A nanobody against a molybdopterin synthase sulfur carrier subunit

The surface this nanobody covers is a patchwork of loops and short helical stretches on the sulfur carrier subunit of molybdopterin synthase from Chloroflexota. It mixes exposed leucines with many acidic side chains and a few basic ones. All structures and binding effects described here come from computation, not from measurement.

Target sequence: MQVNFSATYRNITGIRSFELDVNDGDTVSDGIQKILKLYPELRVHWMNEAGELHAHLTVILNKADILSLSEGLDTPLKPDDIFDFVPPVGGG

Starting nanobody: QVQLVESGGGLVQAGGSLRLSCAASGSISSLHAMGWYRQAPGKQREVVATSYSEGLLFYADSVKGRFTISRDNDKNTVDLQMNNLKPEDTADYYCRARYRDEDGGHEEYWGQGTQVTVSS

Folding the sequences together gives this model.
Amino acid sequence: MQVNFSATYRNITGIRSFELDVNDGDTVSDGIQKILKLYPELRVHWMNEAGELHAHLTVILNKADILSLSEGLDTPLKPDDIFDFVPPVGGG
Amino acid sequence: QVQLVESGGGLVQAGGSLRLSCAASGSISSLHAMGWYRQAPGKQREVVATSYSEGLLFYADSVKGRFTISRDNDKNTVDLQMNNLKPEDTADYYCRARYRDEDGGHEEYWGQGTQVTVSS
Repeated sequence: MQVNFSATYRNITGIRSFELDVNDGDTVSDGIQKILKLYPELRVHWMNEAGELHAHLTVILNKADILSLSEGLDTPLKPDDIFDFVPPVGGG
Repeated sequence: QVQLVESGGGLVQAGGSLRLSCAASGSISSLHAMGWYRQAPGKQREVVATSYSEGLLFYADSVKGRFTISRDNDKNTVDLQMNNLKPEDTADYYCRARYRDEDGGHEEYWGQGTQVTVSS
């Protein structure tokens, strides 16, 4: 599946996008964990110390905010899905 | 095989609190995720909160700041502390566990549900 980094996250990782390998049955949570293994520098920007995603991080699966999805982070991934990770408006 | 047993549901006044508990038993050596879903009559089942391995937590936006999930890996339990309950929280609450097998496959298990009713 394709992963896109916007603005601040592009600067942190040094890349705009990449292809993430996902297995059958992988969910959004699995995808996030795989990305953090590849780009561990994102962890402090994406998660608080309690393990919650920061409220200012927007995670988009295709065109939907994961907070609007009935399964949230349990939402299944497909090979042609697109992740977009978007920092807060006006943040840098 | 895994069995999930919920407890702690009931009737409560708006603004009140309840604590739900879920105990997993059986062959549970590879728990990946444990959490809570809910379904109100005539509505789609929705995630409430999930605790993942490696420390990741998720809360639905509608419960954030009011509900707290906690997990005890030694007892294979997951609890949901529900504070400042609202009539909109009225639903059947289901424990869910998801296991990753050694071949990368996934299995999921559901409890029977526990009813939470919040009166105004």

Residues are numbered sequentially along each chain, not by an antibody scheme, and substitutions always belong to the binder. At the outset, the binder's CDR2 lies across target Leu53, Leu67 and Leu73, while arginines in CDR3 meet target Asp26, Asp30 and Asp74. Each design is built on, and compared with, the best design so far.

The first design combines E54G and D103G. Binder Glu54, in CDR2, rests against target Gln33 and forms a salt bridge with Lys37, while Asp103 in CDR3 makes no lasting contact. The pair is predicted to diminish binding and is set aside. Gly54 gains a backbone hydrogen bond to target Arg43, but binder Leu56 loses touch with target Met47. Losing the salt bridge and loosening the loop may both contribute.

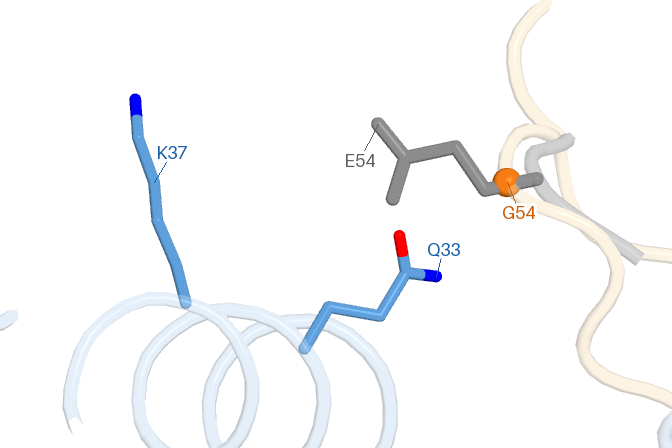
E54G near target Gln33 and Lys37, with the old side chain gray, the new one orange and target residues blue. Each close-up shows one of several predicted models, with close polar atoms joined by dashes; the text goes by what most predictions agree on, which may be fewer bonds.

Another design pairs S53T with F58Y, both in CDR2. The backbone of binder Ser53 hydrogen-bonds to target Gln33, and Phe58 lies against target Leu67, Gly72 and Leu73. Binding is predicted to stay about the same, so the starting design stands. Thr53 has no steady partner, while Tyr58 keeps the same neighbors, as suits a ring that differs only by a hydroxyl.

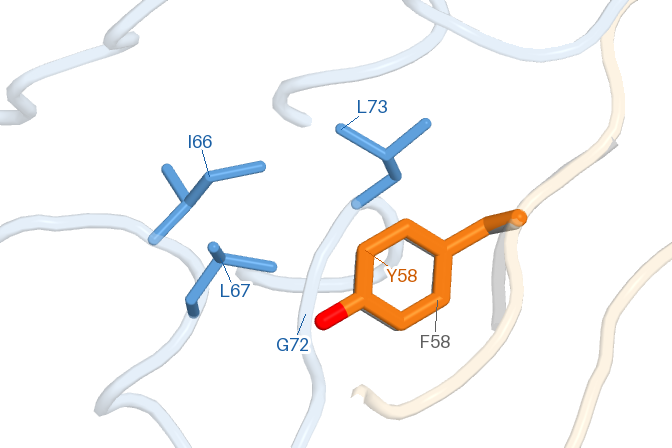
F58Y beside target Ile66, Leu67, Gly72 and Leu73.

F58Y then appears with H32E, which replaces a CDR1 histidine hydrogen-bonded to target Asp30. This combination is predicted to boost binding and becomes the best design so far. Tyr58 now reaches target Ile66 as well, whereas Glu32 makes no persistent contact. Broader hydrophobic contact may help, but F58Y brought no gain alongside S53T, so neither substitution can take sole credit.

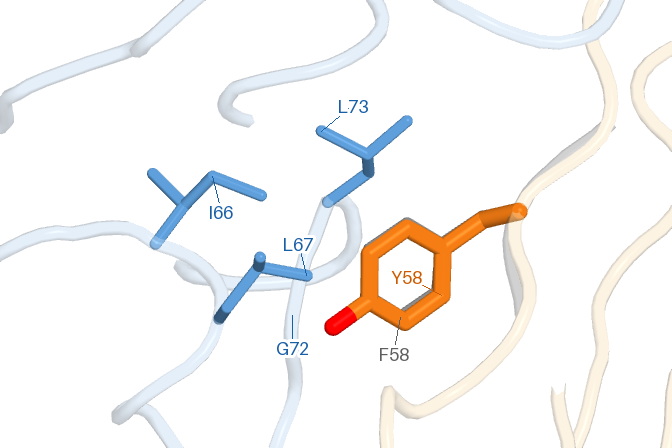
F58Y with target Ile66, Leu67, Gly72 and Leu73.

With Glu32 and Tyr58 carried forward, T50V changes a CDR2 threonine that only grazes target Asp74, and Y58F removes the hydroxyl from the ring lying on the target's Ile66 and Leu67. Together they are predicted to diminish binding. Val50 still grazes Asp74, and Phe58 no longer reaches Ile66. Binder Glu54 slips off target Gln33 as Ser53 bonds to it, and binder Glu32 approaches the like charge of target Asp30. Reduced packing and repulsion are both plausible costs.

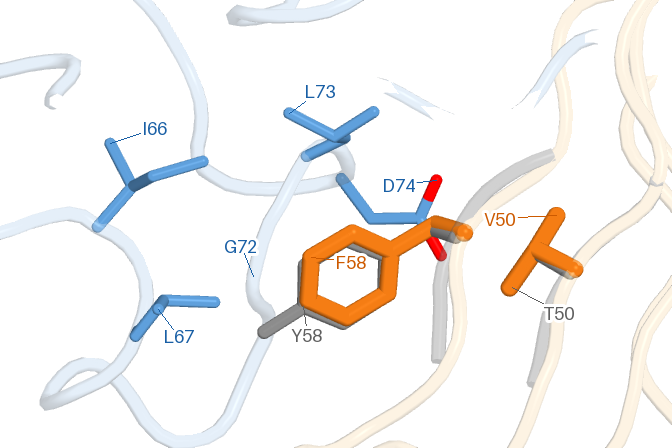
Y58F and T50V with target Ile66, Leu67, Gly72, Leu73 and Asp74.

L56I and Y58M alter the hydrophobic center of CDR2. Binder Leu56 nestles among target Ser29, Met47, Leu53 and Leu73, and Tyr58 covers the adjoining patch. The design is predicted to diminish binding sharply, and no reliable bound arrangement emerges. Both replacements are nonpolar, which suggests that shape matters here: isoleucine branches closer to the backbone, and methionine lacks a flat ring.

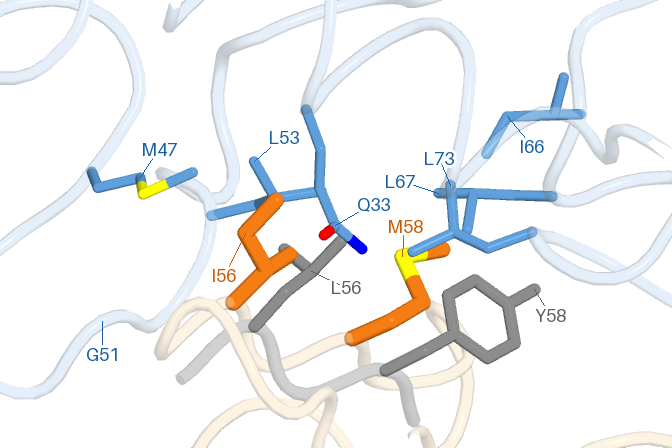
L56I and Y58M among target Met47, Leu53, Ile66, Leu67 and Leu73.

The next design joins L57H to Y58F. Binder Leu57 shares a backbone hydrogen bond with target Gly51 and leans on Gly51 and Glu52, next door to Tyr58 on its hydrophobic patch. These substitutions are predicted to diminish binding greatly. His57 keeps the hydrogen bond but no longer packs against Gly51, and binder Leu56 loses target Ser29. Since Phe58 retains all the tyrosine's neighbors, a poorer fit at position 57 is the likelier cause.

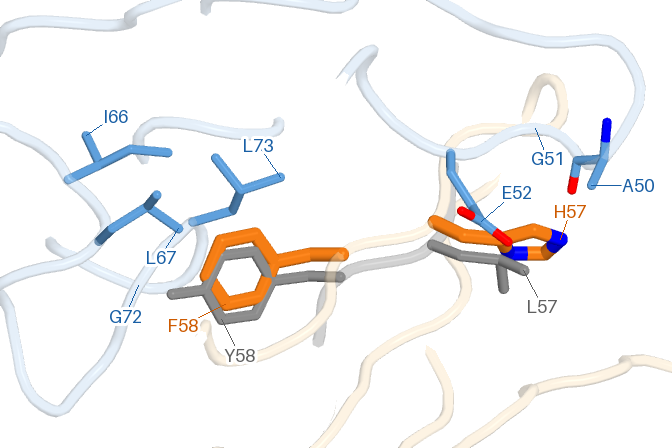
Y58F and L57H with target Gly51, Glu52, Ile66, Leu67 and Leu73.

Y52E and E54R move charges within CDR2. Binder Tyr52 sits against target Ser29 and Leu73 and hydrogen-bonds to Asp74, while Glu54 touches target Gln33. The exchange is predicted to diminish binding severely, leaving the nanobody without a dependable placement. A likely reason is that it brings a carboxylate toward target Asp74 and an arginine toward target Lys37, while removing a well-seated ring.

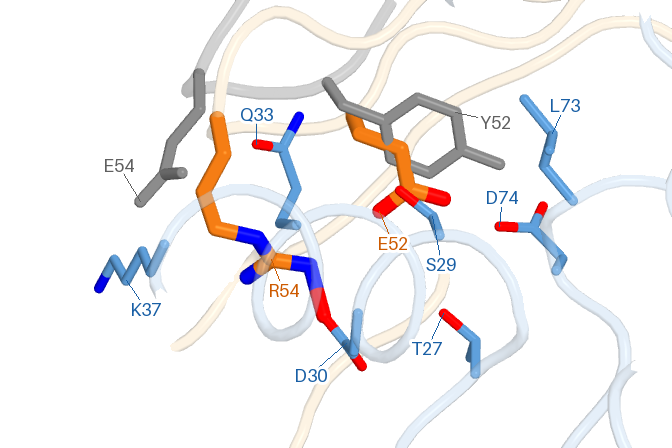
Y52E and E54R with target Ser29, Gln33, Lys37, Leu73 and Asp74.

Y58D replaces the ring on the target's Ile66 and Leu67, and R98Q replaces a CDR3 arginine that bonds to the backbone of target Gly25 and pairs with Asp30. This design is predicted to diminish binding heavily, and its position on the target is uncertain. Aspartate is probably costly to bury against leucines, and neutral glutamine cannot supply the salt bridge.

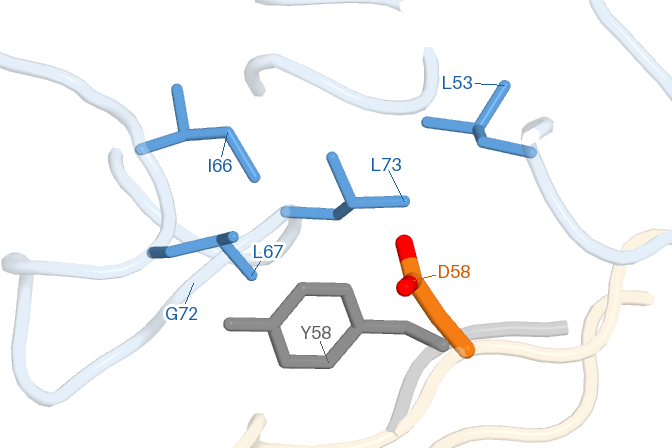
Y58D, laid onto the earlier design's pose, with target Ile66, Leu67 and Leu73.

In a design carrying Y59A and R96Y, the residues replaced are binder Tyr59, which rests on target Glu52, and CDR3 Arg96, which forms a salt bridge with target Asp74. The pair is predicted to diminish binding by a wide margin. Ala59 has no steady contact, Tyr96 only brushes Asp74, and binder Glu54 leaves target Gln33. Alanine seems too short, and tyrosine offers the aspartate no countercharge.

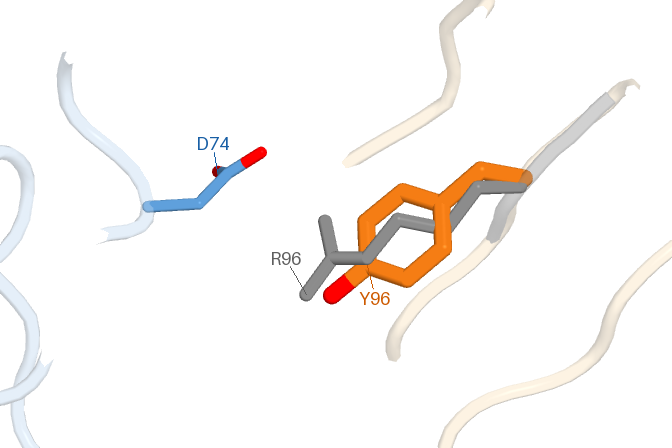
R96Y beside target Asp74.

T50L and E54L put leucines in place of binder Thr50, at the fringe of target Asp74, and Glu54, against target Gln33. They are predicted to diminish binding strongly, and no convincing complex forms. The old contacts are too sparse to explain so large an effect, though crowding at position 50 is possible and both sites face polar surroundings.

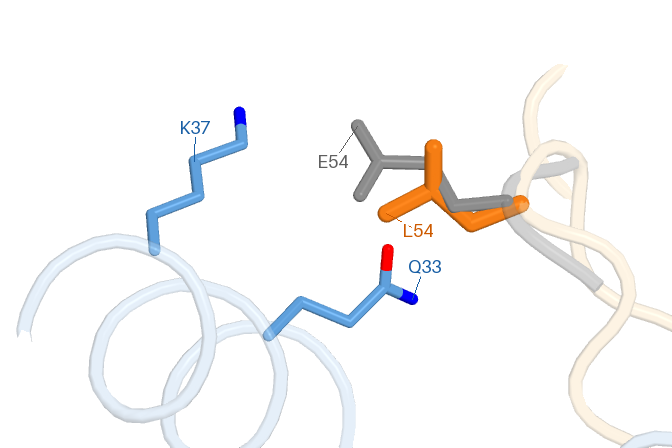
E54L, laid onto the earlier design's pose, near target Gln33 and Lys37.

Y58H and R98H place histidines where the binder's tyrosine covers the hydrophobic patch and its arginine holds target Gly25 and Asp30. Here the change is predicted to diminish binding drastically, with no trustworthy pose. Histidine is smaller and more polar than tyrosine, and shorter than arginine and usually uncharged, so it may fill neither role.

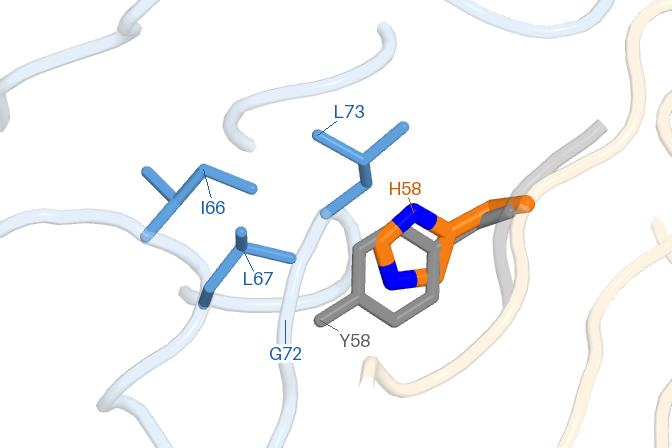
Y58H, laid onto the earlier design's pose, with target Ile66, Leu67, Gly72 and Leu73.

E54G returns with Y99I. Binder Glu54 touches target Gln33, while Tyr99 in CDR3 has no regular partner on the target. The design is predicted to diminish binding. Gly54 just skims target Gln33 and Arg43, and Ile99 stays out of contact. Both designs containing Gly54 lose ground, which hints that a side chain is useful here, although neither isolates the effect.

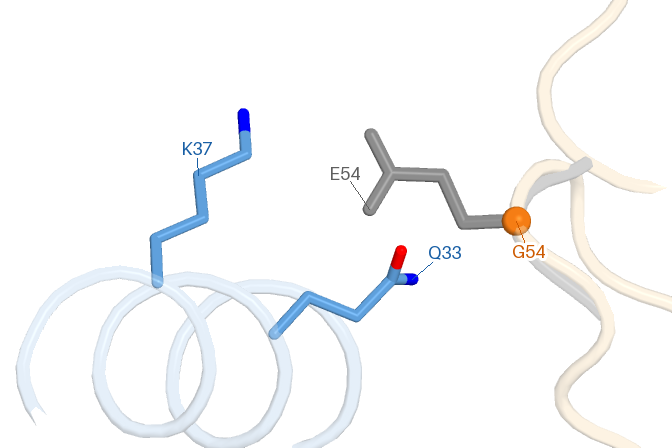
E54G near target Gln33 and Lys37.

T50S and Y59G shorten two CDR2 residues, the threonine at the edge of target Asp74 and the tyrosine on target Glu52. Trimming them is predicted to diminish binding profoundly, and the nanobody finds no settled position. As with Ala59, support against Glu52 is presumably lost, and glycine may also loosen the binder's strand.

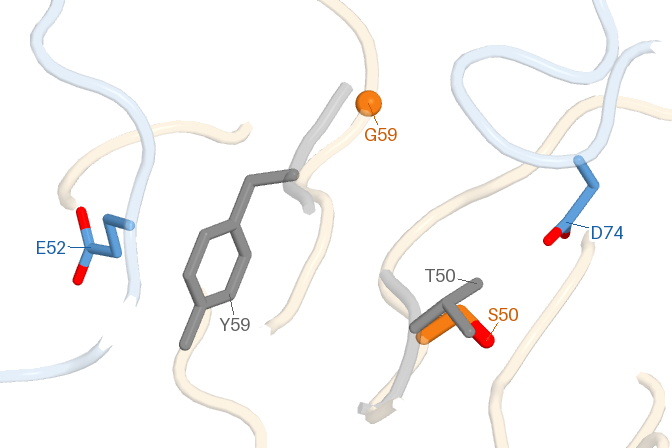
Y59G and T50S, laid onto the earlier design's pose, with target Glu52 and Asp74.

Y58N and R98S again replace the binder's ring on the hydrophobic patch and its arginine paired with target Asp30. The result is predicted to diminish binding steeply, with no credible arrangement of the two proteins. Small polar groups probably provide neither the cover nor the charge, but because positions 58 and 98 change together, their shares remain unknown.

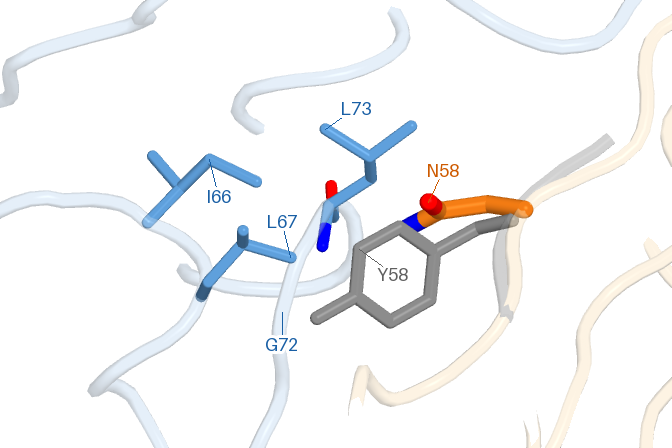
Y58N, laid onto the earlier design's pose, with target Ile66, Leu67, Gly72 and Leu73.

S53T is now combined with G105R in CDR3. In the best design so far, neither binder Ser53 nor Gly105 has a steady contact with the target. The pair is predicted to boost binding, and both substitutions are carried forward. Thr53 hydrogen-bonds to target Gln33 through backbone and side chain, and binder His106 gains a bond to target Asp26, although binder Glu54 leaves Gln33 and Glu32 nears target Asp30. Arg105 has no fixed partner but may complement the acidic surface from a distance. S53T gave no gain in its earlier pairing, so the credit cannot be divided.

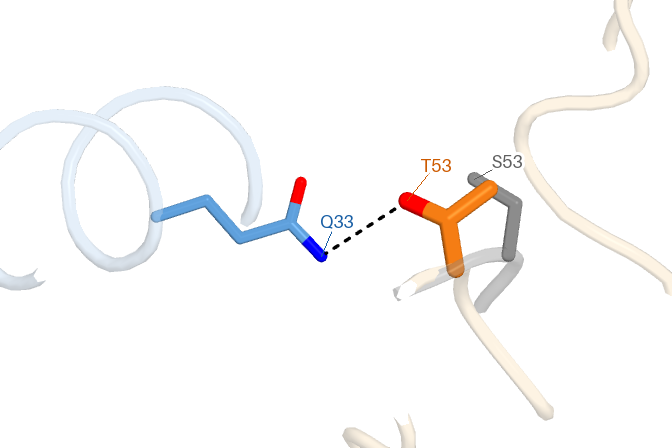
S53T beside target Gln33.

On this new background, Y58M replaces the ring on the target's Ile66 and Leu67, and R96G removes the binder's salt bridge to target Asp74. The design is predicted to diminish binding dramatically, and no well-defined complex results. It probably weakens a hydrophobic anchor and a charged one at once.

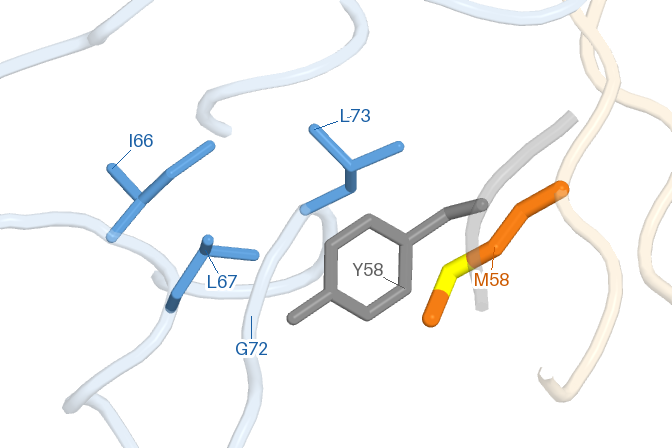
Y58M with target Ile66, Leu67, Gly72 and Leu73.

L57R and R96N change the binder's leucine against target Gly51 and Glu52 and its arginine paired with target Asp74. These too are predicted to diminish binding greatly. Arg57, like His57, keeps the backbone bond but loses its packing against Gly51, and Asn96 has no lasting contact. Binder Arg98 picks up target Asp74 and Arg100 pairs with target Asp26, but binder Thr53 loses target Gln33 and Tyr58 loses target Ile66. The new salt bridges apparently cannot make up for these losses.

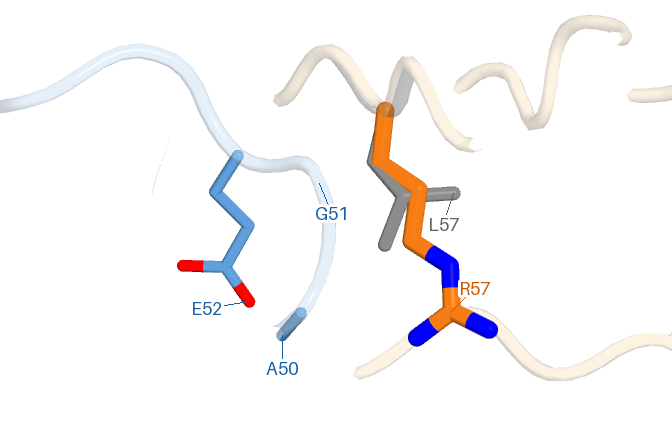
L57R with target Ala50, Gly51 and Glu52.

The best design overall carries H32E, S53T, F58Y and G105R. It is predicted to bind far better than the starting nanobody, although the modelled interface is only moderately certain.

Final nanobody: QVQLVESGGGLVQAGGSLRLSCAASGSISSLEAMGWYRQAPGKQREVVATSYTEGLLYYADSVKGRFTISRDNDKNTVDLQMNNLKPEDTADYYCRARYRDEDGRHEEYWGQGTQVTVSS

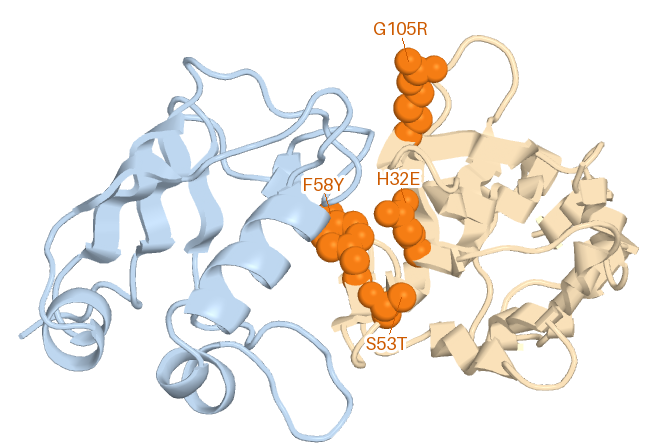
The final complex, with the target pale blue, the binder pale orange and the side chains that differ from the start as orange spheres.

For this target, the predictions favor a closely fitted CDR2 flanked by positive charge, with the caution that every substitution was tried in a pair. On the hydrophobic side, they favor binder Leu56 against target Met47, Leu53 and Leu73, an aromatic ring at 58, preferably tyrosine, over Ile66 and Leu67, and Tyr52 spanning Leu73 and Asp74. Binder Leu57 and Tyr59 suit the target's Gly51–Glu52 loop. On the polar side, they favor binder Arg96 facing target Asp74, Arg98 facing Asp30, Thr53 bonding to Gln33, and Glu54 near a basic residue, which is Arg43 in the final model. The binder's framework Tyr37, Gln44 and Val47, never varied, add hydrogen bonds to target Asp74 and Ser70.

The predictions argue against changing binder Thr50, putting small polar or flexible side chains at 58, shortening 59, neutralizing the arginines at 96 and 98, or placing like charges opposite target Asp74 and Lys37. Binder Glu32 is tolerated near target Asp30, but its contacts give no reason to copy that arrangement.